# Minibinder variants against PFQ25.10c

The target is PFQ25.10c, a protein from Actinomycetes. The sequence used here may cover only one of its domains.

Target sequence: MLGWVAASRVSDRCAYAGVVEHSVYVHPGARGRGVASALLKALVDSTERAGIWTIQSGVFPENTASLAVHQRAGFRVIGTRERIGRHHGVWRNVVLVERRSPAIT

The starting design is a minibinder of 87 residues: QSPFILFVFMDENGNLVLDKKINKAFSKLKPNSKKSKKRAKKFLKLLKKEFGKKLDKKVFKSFKSAVKRKTGKEGLSARPSVLFLNN

Co-folded model of the target and the binder:
């Protein structure tokens, strides 16, 4: 398995029925082979067909490869949550990325 | 009924694969549920059963992290969704 993508609804409320959060993983041995791009394209295509208007996720700011591949897939940075995580005494920021469907108005 | 991707993976040949059993198990994972931990354990057992020896240690660890995010009480952005993409 070179990588995977998964998505789920952020809420059971009808008002947010078209909003999902996603996760994407690429095995370290598979980097630089277009795996993340292909998985994100499959996610975008499937969500558009399903009437999902918003895809959201959080990315560590140090993960510049992920930020770049998400930008190429049509995501934008909507903000940074500063010092929201504390991992073994170390504070971590999380960058929020989001794609709004251009077709669902 | 248009299918919605809940879970897809890329195999060693570069093919995108949707597994119906894994997708069904993934769809049952919900935040803030009394059954969330039990369903998470069931999902991880299913992954080991379906992939067996082919399931790399790092890949399995990435699934554990994603399951924690989906079943936890944390908000959307508290855990990063991208587990490993590096330059």
């Amino acid at each position: 398995m070179l990588g995977w993508v998964a998505a789920s609804r952020v809420s059971d409320r009808c008002a947010y029925a078209g909003v999902v959060e996603h996760s994407v993983y690429v095995h370290p041995g598979a980097r630089g082979r277009g795996v993340a791009s292909a998985l994100l394209k499959a996610l975008v295509d499937s969500t558009e067909r399903a009437g999902i208007w918003t895809i959201q996720s959080g990315v560590f700011p140090e993960n510049t490869a992920s930020l770049a591949v998400h930008q190429r897939a049509g995501f934008r940075v909507i903000g940074t949550r500063e010092r929201i995580g504390r991992h073994h005494g170390v504070w971590r920021n999380v960058v929020l990325v989001e794609r709004r469907s251009p077709a669902i108005t | 009924q248009s299918p919605f991707i809940l879970f897809v993976f890329m195999d060693e040949n570069g093919n995108l694969v949707l597994d119906k059993k894994i997708n069904k198990a993934f769809s049952k994972l919900k935040p803030n549920s009394k059954k969330s931990k039990k369903r998470a354990k069931k999902f991880l057992k299913l992954l080991k059963k379906e992939f067996g020896k082919k399931l790399d240690k790092k890949v399995f660890k990435s699934f554990k992290s994603a399951v924690k995010r989906k079943t936890g009480k944390e908000g959307l952005s508290a855990r990063p969704s991208v587990l490993f993409l590096n330059n």

The site centres on the target's N-terminal strand, Leu2 to Arg9, which pairs with the binder's first strand through backbone hydrogen bonds. Beside it, a target helix presents Val35, Leu39 and Ser46. The binder's third helix and the loop before it lie over target Met1, Trp4, Tyr25 and His27, while the binder's C-terminal tail runs past target Val24, Phe60 and Ser66.

All structures and binding outcomes described here come from a structure prediction model, and none has been measured.

## Trial 1: Leu6 to Val

Changing Leu6 to Val in the binder's first strand leaves predicted affinity about the same, so the starting design stays. Both residues form a backbone hydrogen bond with target Ala7, and valine also rests against target Ser46. Valine suits strands and keeps the position hydrophobic, which may be why it is tolerated.

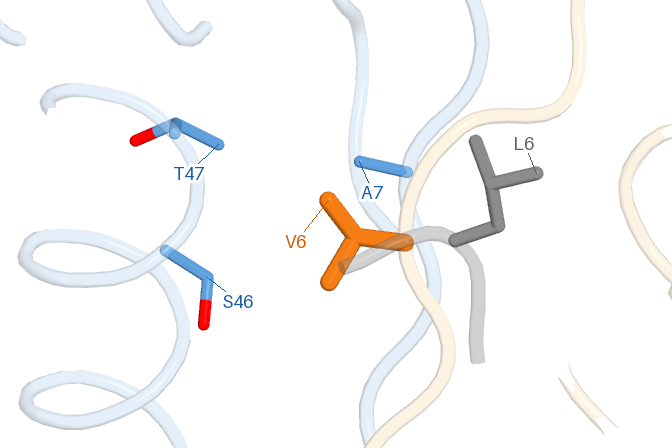
Leu6 to Val, with the old side chain in gray, the new one in orange, and target Ala7, Ser46 and Thr47 in blue. Each close-up shows one of several predicted models, with close polar atoms joined by dashes; the discussion ignores those that don't recur across predictions.

## Trial 2: Phe63 to Met and Ala66 to His

With Phe63 to Met and Ala66 to His in its third helix, the binder is predicted to bind better, and both substitutions are carried forward. Methionine touches target Met1 and Trp4, as phenylalanine does. Histidine keeps alanine's contact with target Trp4, extends to target Ala6 and hydrogen-bonds to target Ser23. Either methionine's flexibility or histidine's reach could help, but this trial cannot separate them.

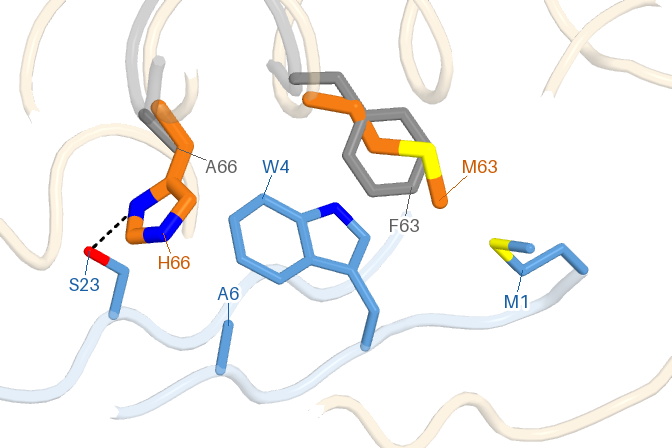
Phe63 to Met and Ala66 to His, with target Met1, Trp4, Ala6 and Ser23.

## Trial 3: Met63 to Tyr

Computed binding goes down with binder Met63 to Tyr, so methionine stays. Tyrosine still meets target Met1 and Trp4, but nearby binder His66 loses its packing against target Ser23. A rigid, bulky ring may fit less easily here than a chain that can bend around the tryptophan.

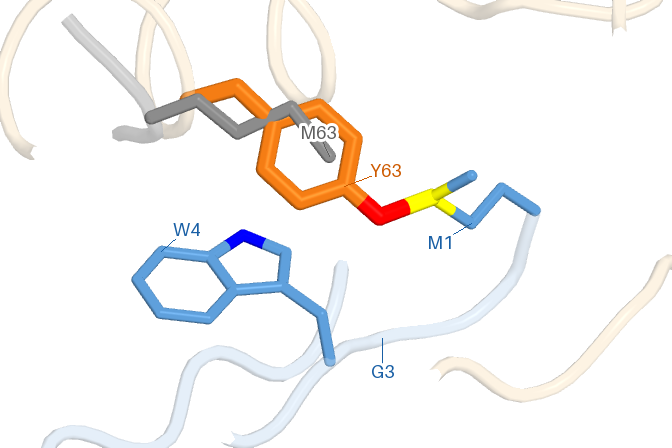
Met63 to Tyr beside target Met1, Gly3 and Trp4.

## Trial 4: Asn87 to Ser

Asn87 to Ser, at the binder's C-terminus, comes out level in the prediction and is not kept. Asparagine only grazes target Arg31, and serine only grazes target Glu62 and Asn63. Neither appears to contribute much to the interface.

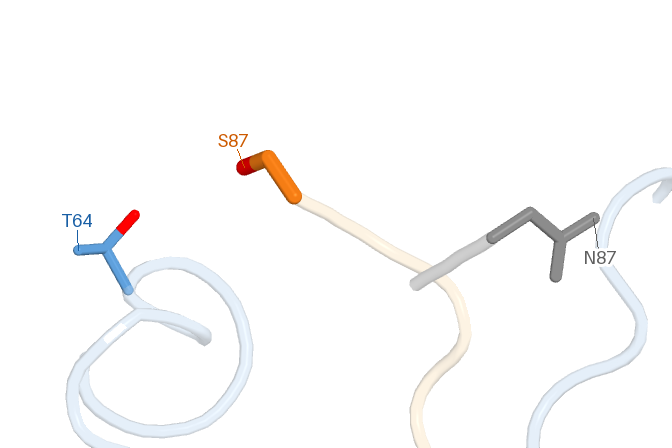
Asn87 to Ser near target Thr64, with the old binder laid onto the new pose.

## Trial 5: Lys30 to Arg

Predicted affinity increases with Lys30 to Arg in a binder loop, making this the best design so far. Neither side chain has a lasting contact with the target, so local contacts do not explain the gain.

The binder's N-terminus does shift. Its Pro3 and Ile5 gain backbone hydrogen bonds to target Arg9 and Ala7, respectively, while its Phe4 leaves target Val20, Thr47 and Ala50. The longer strand pairing may be an indirect benefit.

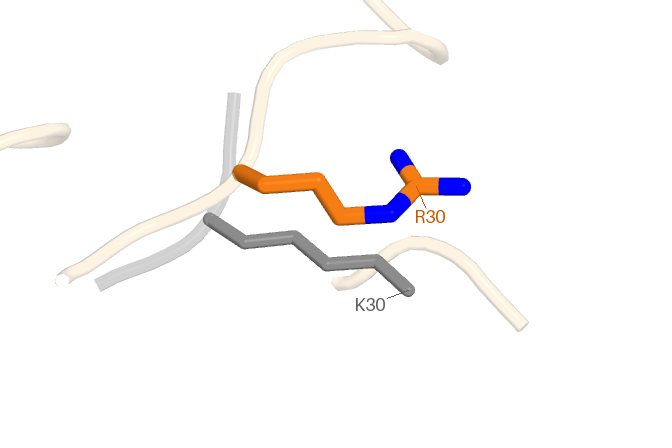
Lys30 to Arg, with no target residue close enough to draw.

## Trial 6: Asp11 to Arg and Leu83 to Ile

Asp11 to Arg in the binder's first strand and Leu83 to Ile in its tail together come out behind in the prediction, and both are dropped. Position 11 makes only marginal contact with the target's N-terminus in either form. Isoleucine retains leucine's contacts with target Val24 and Ser66 and adds a backbone hydrogen bond to target Asn63. Elsewhere, binder Leu16 loses target Ala42. The charge reversal or the altered branching could be responsible, and the contacts do not settle which.

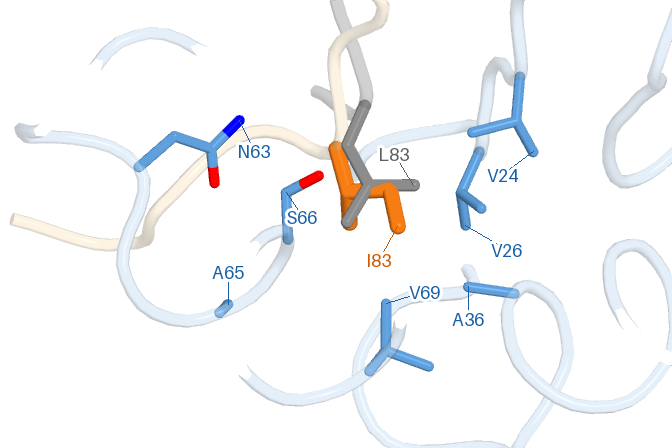
Leu83 to Ile among target Val24, Val26, Ala36, Asn63, Ala65, Ser66 and Val69.

## Trial 7: Leu6 to Lys

The binder with Leu6 to Lys is predicted to bind worse, so leucine remains. The backbone bond to target Ala7 survives, but leucine's packing against target Leu43 and Ser46 disappears. Neighbouring binder Ile5 also stops packing against target Ala7, Val20 and Ile52. Given the earlier tolerance of valine, this spot seems to accept nonpolar side chains of different sizes more readily than a long, charged one.

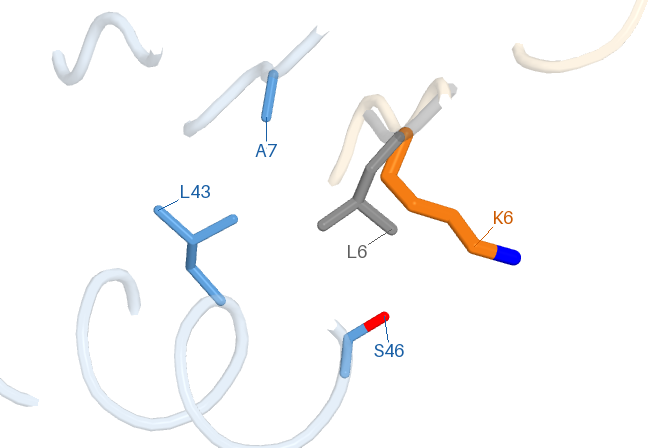
Leu6 to Lys with target Ala7, Leu43 and Ser46.

## Trial 8: Asp56 to His and Leu76 to Asn

Computed binding holds steady with Asp56 to His and Leu76 to Asn, both in binder loops, and neither is kept. Histidine loses aspartate's hydrogen bond to target His27 but still lies against that residue, which suggests the bond itself is replaceable. At position 76, asparagine gives up only faint contacts with target Arg9 and Glu21.

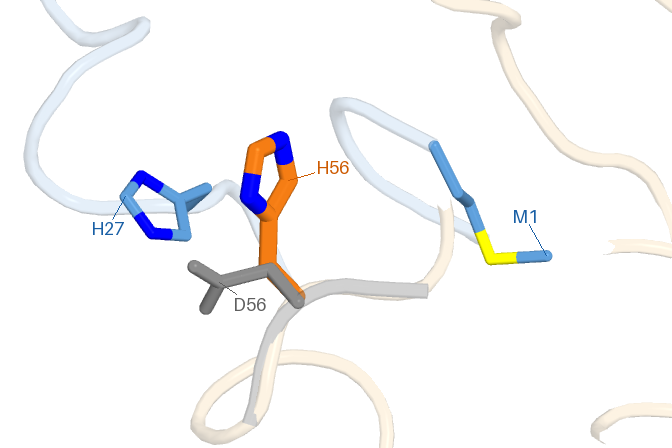
Asp56 to His with target Met1 and His27.

## Trial 9: Phe9 to Tyr

Phe9 to Tyr in the binder's first strand makes little difference to predicted affinity, and phenylalanine stays. Both rings sit against target Met1 and Trp4. The added hydroxyl seems to be accommodated without finding a hydrogen-bond partner on the target.

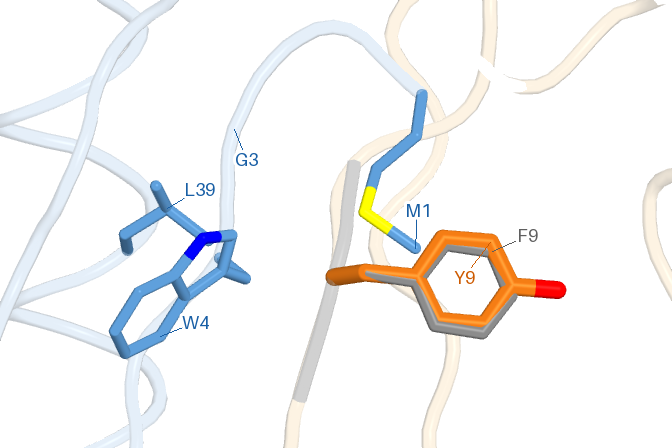
Phe9 to Tyr beside target Met1, Gly3, Trp4 and Leu39.

## Trial 10: Phe7 to Leu

In the prediction, binder Phe7 to Leu scores above the best design so far and takes its place. Phenylalanine at this strand position presses against target Trp4, whereas leucine only brushes target Trp4, Val5 and Ala6.

Along the chain, binder Val8, Asp11 and Glu12 gain packing against target Val5, Met1 and Leu2, respectively, although binder Leu16 and Phe26 lose contacts. The smaller side chain may let the paired strands settle together more closely, outweighing the lost aromatic contact.

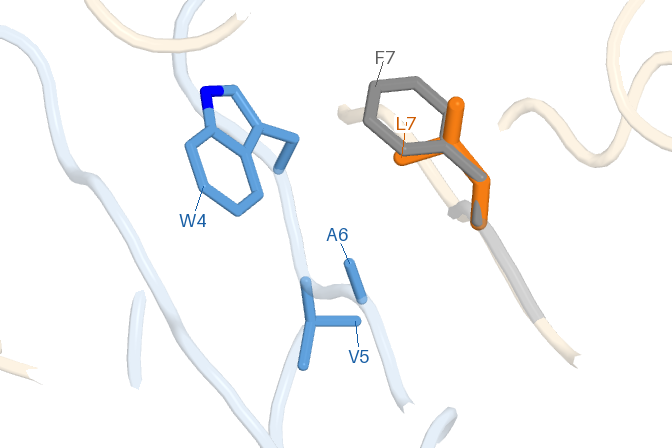
Phe7 to Leu alongside target Trp4, Val5 and Ala6.

## Trial 11: Ser62 to Met

With Ser62 to Met in its third helix, the binder is predicted to bind about as well, so serine is retained. Serine hydrogen-bonds to target Trp4 and touches both it and target Tyr25, while methionine keeps only the tyrosine contact. New interactions, including a bond from the backbone of binder Val59 to target Trp4, may compensate.

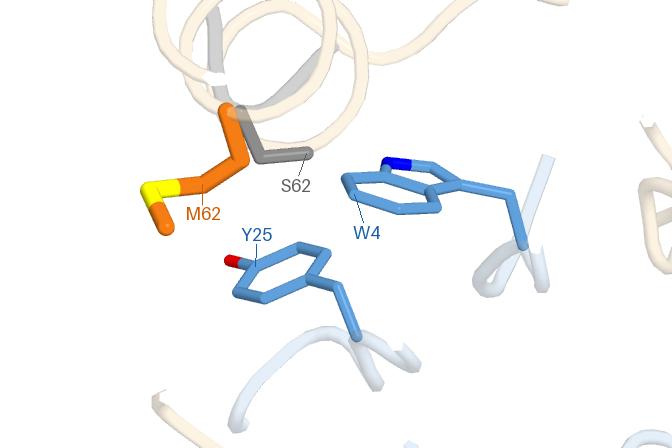
Ser62 to Met with target Trp4 and Tyr25.

## Trial 12: His66 to Ala

Returning binder His66 to Ala leaves computed binding essentially unchanged, and histidine stays. In this background, either residue packs only against target Trp4. The binder's N-terminus also trades its extended strand pairing for Phe4 packing, so that pairing may not fully explain trial 5. The result hints that Met63 matters more than His66 in trial 2, although the design has changed in between.

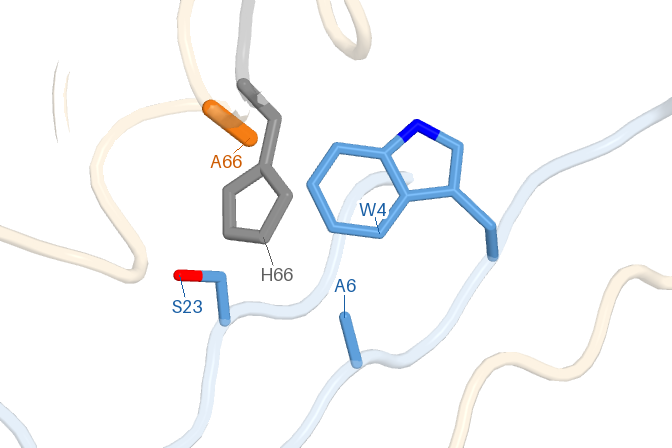
His66 to Ala near target Trp4, Ala6 and Ser23.

## Trial 13: Leu85 to Tyr

Leu85 to Tyr in the binder's tail roughly ties with the best design so far in the prediction and is set aside. Leucine nestles among target Val26, Ala36 and Val69. Tyrosine instead meets target Ser66 and forms a backbone hydrogen bond to target Asn63. The tail seems able to exchange one set of contacts for another.

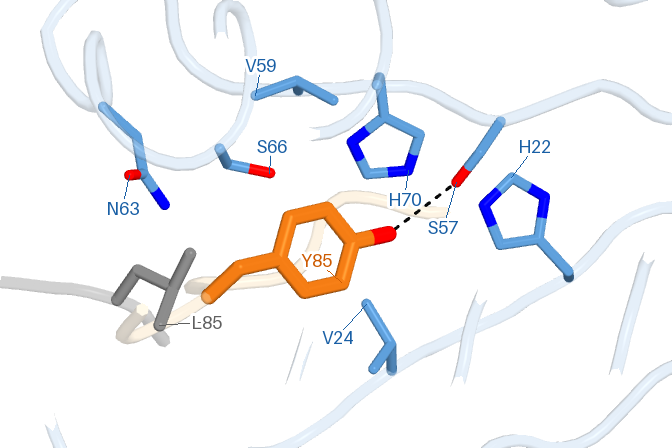
Leu85 to Tyr with target His22, Val24, Ser57, Val59, Asn63, Ser66 and His70.

## Trial 14: Met10 to Ala and Leu85 to Glu

Predicted affinity hardly moves when binder Met10 to Ala is paired with Leu85 to Glu, and neither is adopted. Alanine keeps the strand's backbone bonds to target Leu2 and Gly3 and touches target Leu39 in place of Val35. Glutamate leaves leucine's hydrophobic patch and only skims target Pro28. New contacts from binder Leu16 to target Ala38 and Leu39 may offset the losses, but the separate effects are unknown.

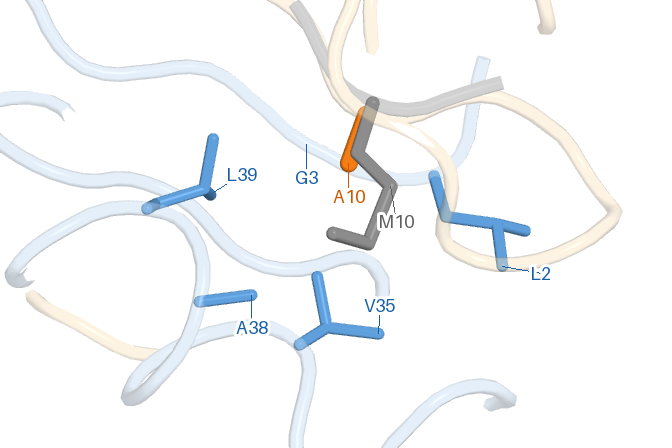
Met10 to Ala with target Leu2, Gly3, Val35, Ala38 and Leu39.

## Trial 15: Leu83 to Met

Binder Leu83 to Met comes out even in the prediction, so leucine stays. Methionine lies against target Tyr25, giving up leucine's packing with target Val24 and Ser66 and its backbone bond to target Asn63. This again suggests that the tail has several comparable arrangements.

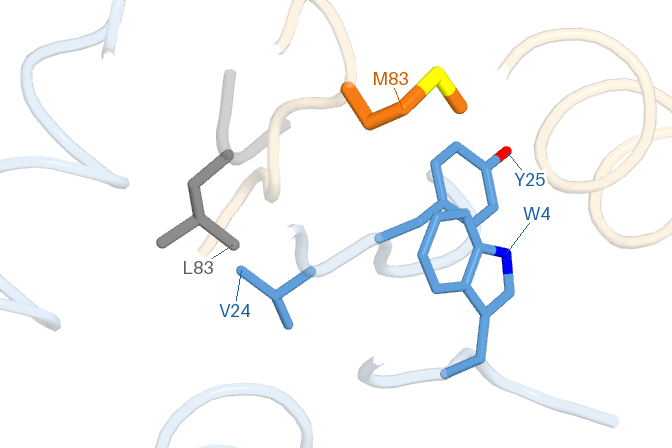
Leu83 to Met near target Trp4, Val24 and Tyr25, with the old binder laid onto the new pose.

## Trial 16: Lys58 to Gln

Computed binding is much the same after Lys58 to Gln in the binder's third helix, and the substitution is not kept. Both side chains rest against target His27, and no other contacts change. The positive charge appears unnecessary for this contact.

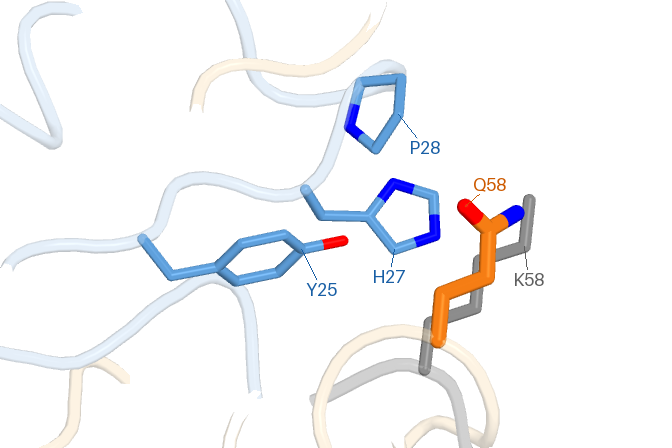
Lys58 to Gln beside target Tyr25, His27 and Pro28.

## Trial 17: Val8 to Met

Val8 to Met in the binder's first strand brings no clear change in predicted affinity, so valine remains. Methionine preserves both the backbone bond and the packing with target Val5, and it also reaches target Ala42. Binder Leu6 meanwhile loses target Leu43, so the added reach may simply redistribute packing along the target helix.

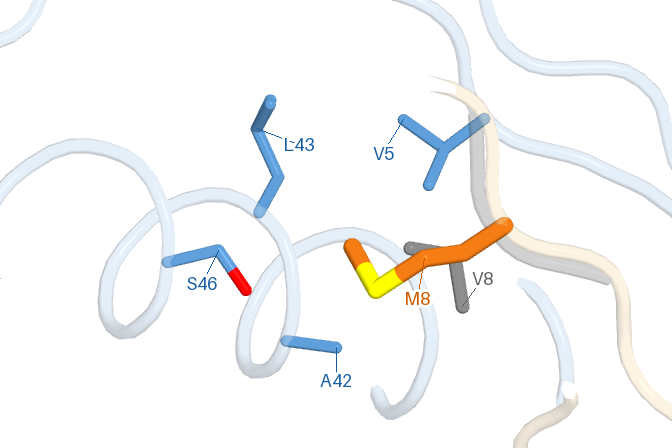
Val8 to Met with target Val5, Ala42, Leu43 and Ser46.

## Trial 18: Asp56 to Ala

With binder Asp56 to Ala, predicted affinity decreases sharply, and aspartate stays. Aspartate both hydrogen-bonds to and lies against target His27, whereas alanine has no stable target contact. Binder Phe9 and Asp11 also lose target Met1. Since histidine is tolerated here in trial 8, albeit alongside another substitution, the likely need is for a side chain large or polar enough to engage target His27.

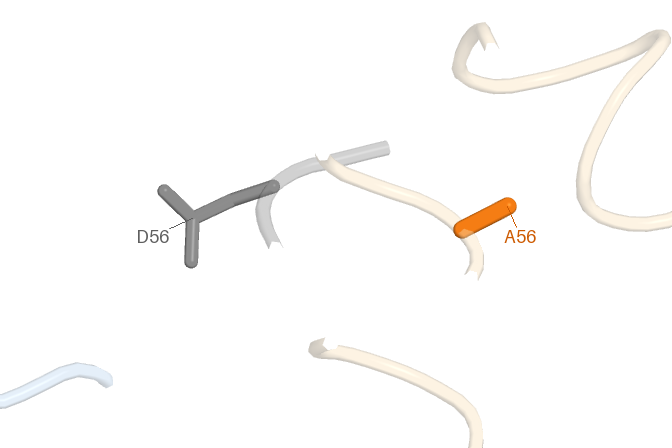
Asp56 to Ala, with the old binder laid onto the new pose and no target residue close enough to draw.

## The best design overall

The top-ranked design carries Phe7 to Leu, Lys30 to Arg, Phe63 to Met and Ala66 to His. It is predicted to bind far better than the starting design, and its interface is modelled with confidence.

Final sequence: QSPFILLVFMDENGNLVLDKKINKAFSKLRPNSKKSKKRAKKFLKLLKKEFGKKLDKKVFKSMKSHVKRKTGKEGLSARPSVLFLNN

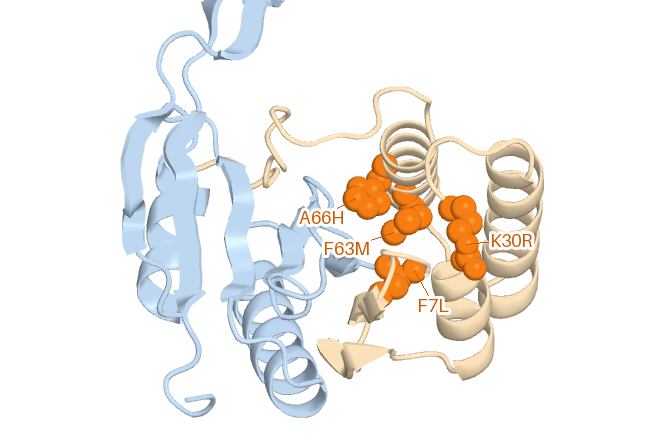
The whole final complex, with the target in pale blue, the binder in pale orange and the side chains that differ from the start as orange spheres.

## What this target wants from a binder

The predictions favor a binder strand that pairs with the target's N-terminal strand through the backbone of binder positions 6, 8 and 10. Along it, they favor leucine or valine at 6 and leucine over phenylalanine at 7. Valine or methionine serves at 8, and phenylalanine or tyrosine at 9 covers target Met1 and Trp4.

Around the binder's third helix, the predictions favor a residue at 56 that reaches target His27, such as aspartate or apparently histidine, and a flexible methionine at 63 against target Trp4. Arginine is preferred to lysine at binder position 30, for reasons that remain unclear. Binder positions 58, 62 and 66, and tail positions 83, 85 and 87, tolerate the single substitutions tried.

In the binder, the predictions argue against lysine at 6, tyrosine at 63, the combination of Arg11 with Ile83 and, most strongly, alanine at 56.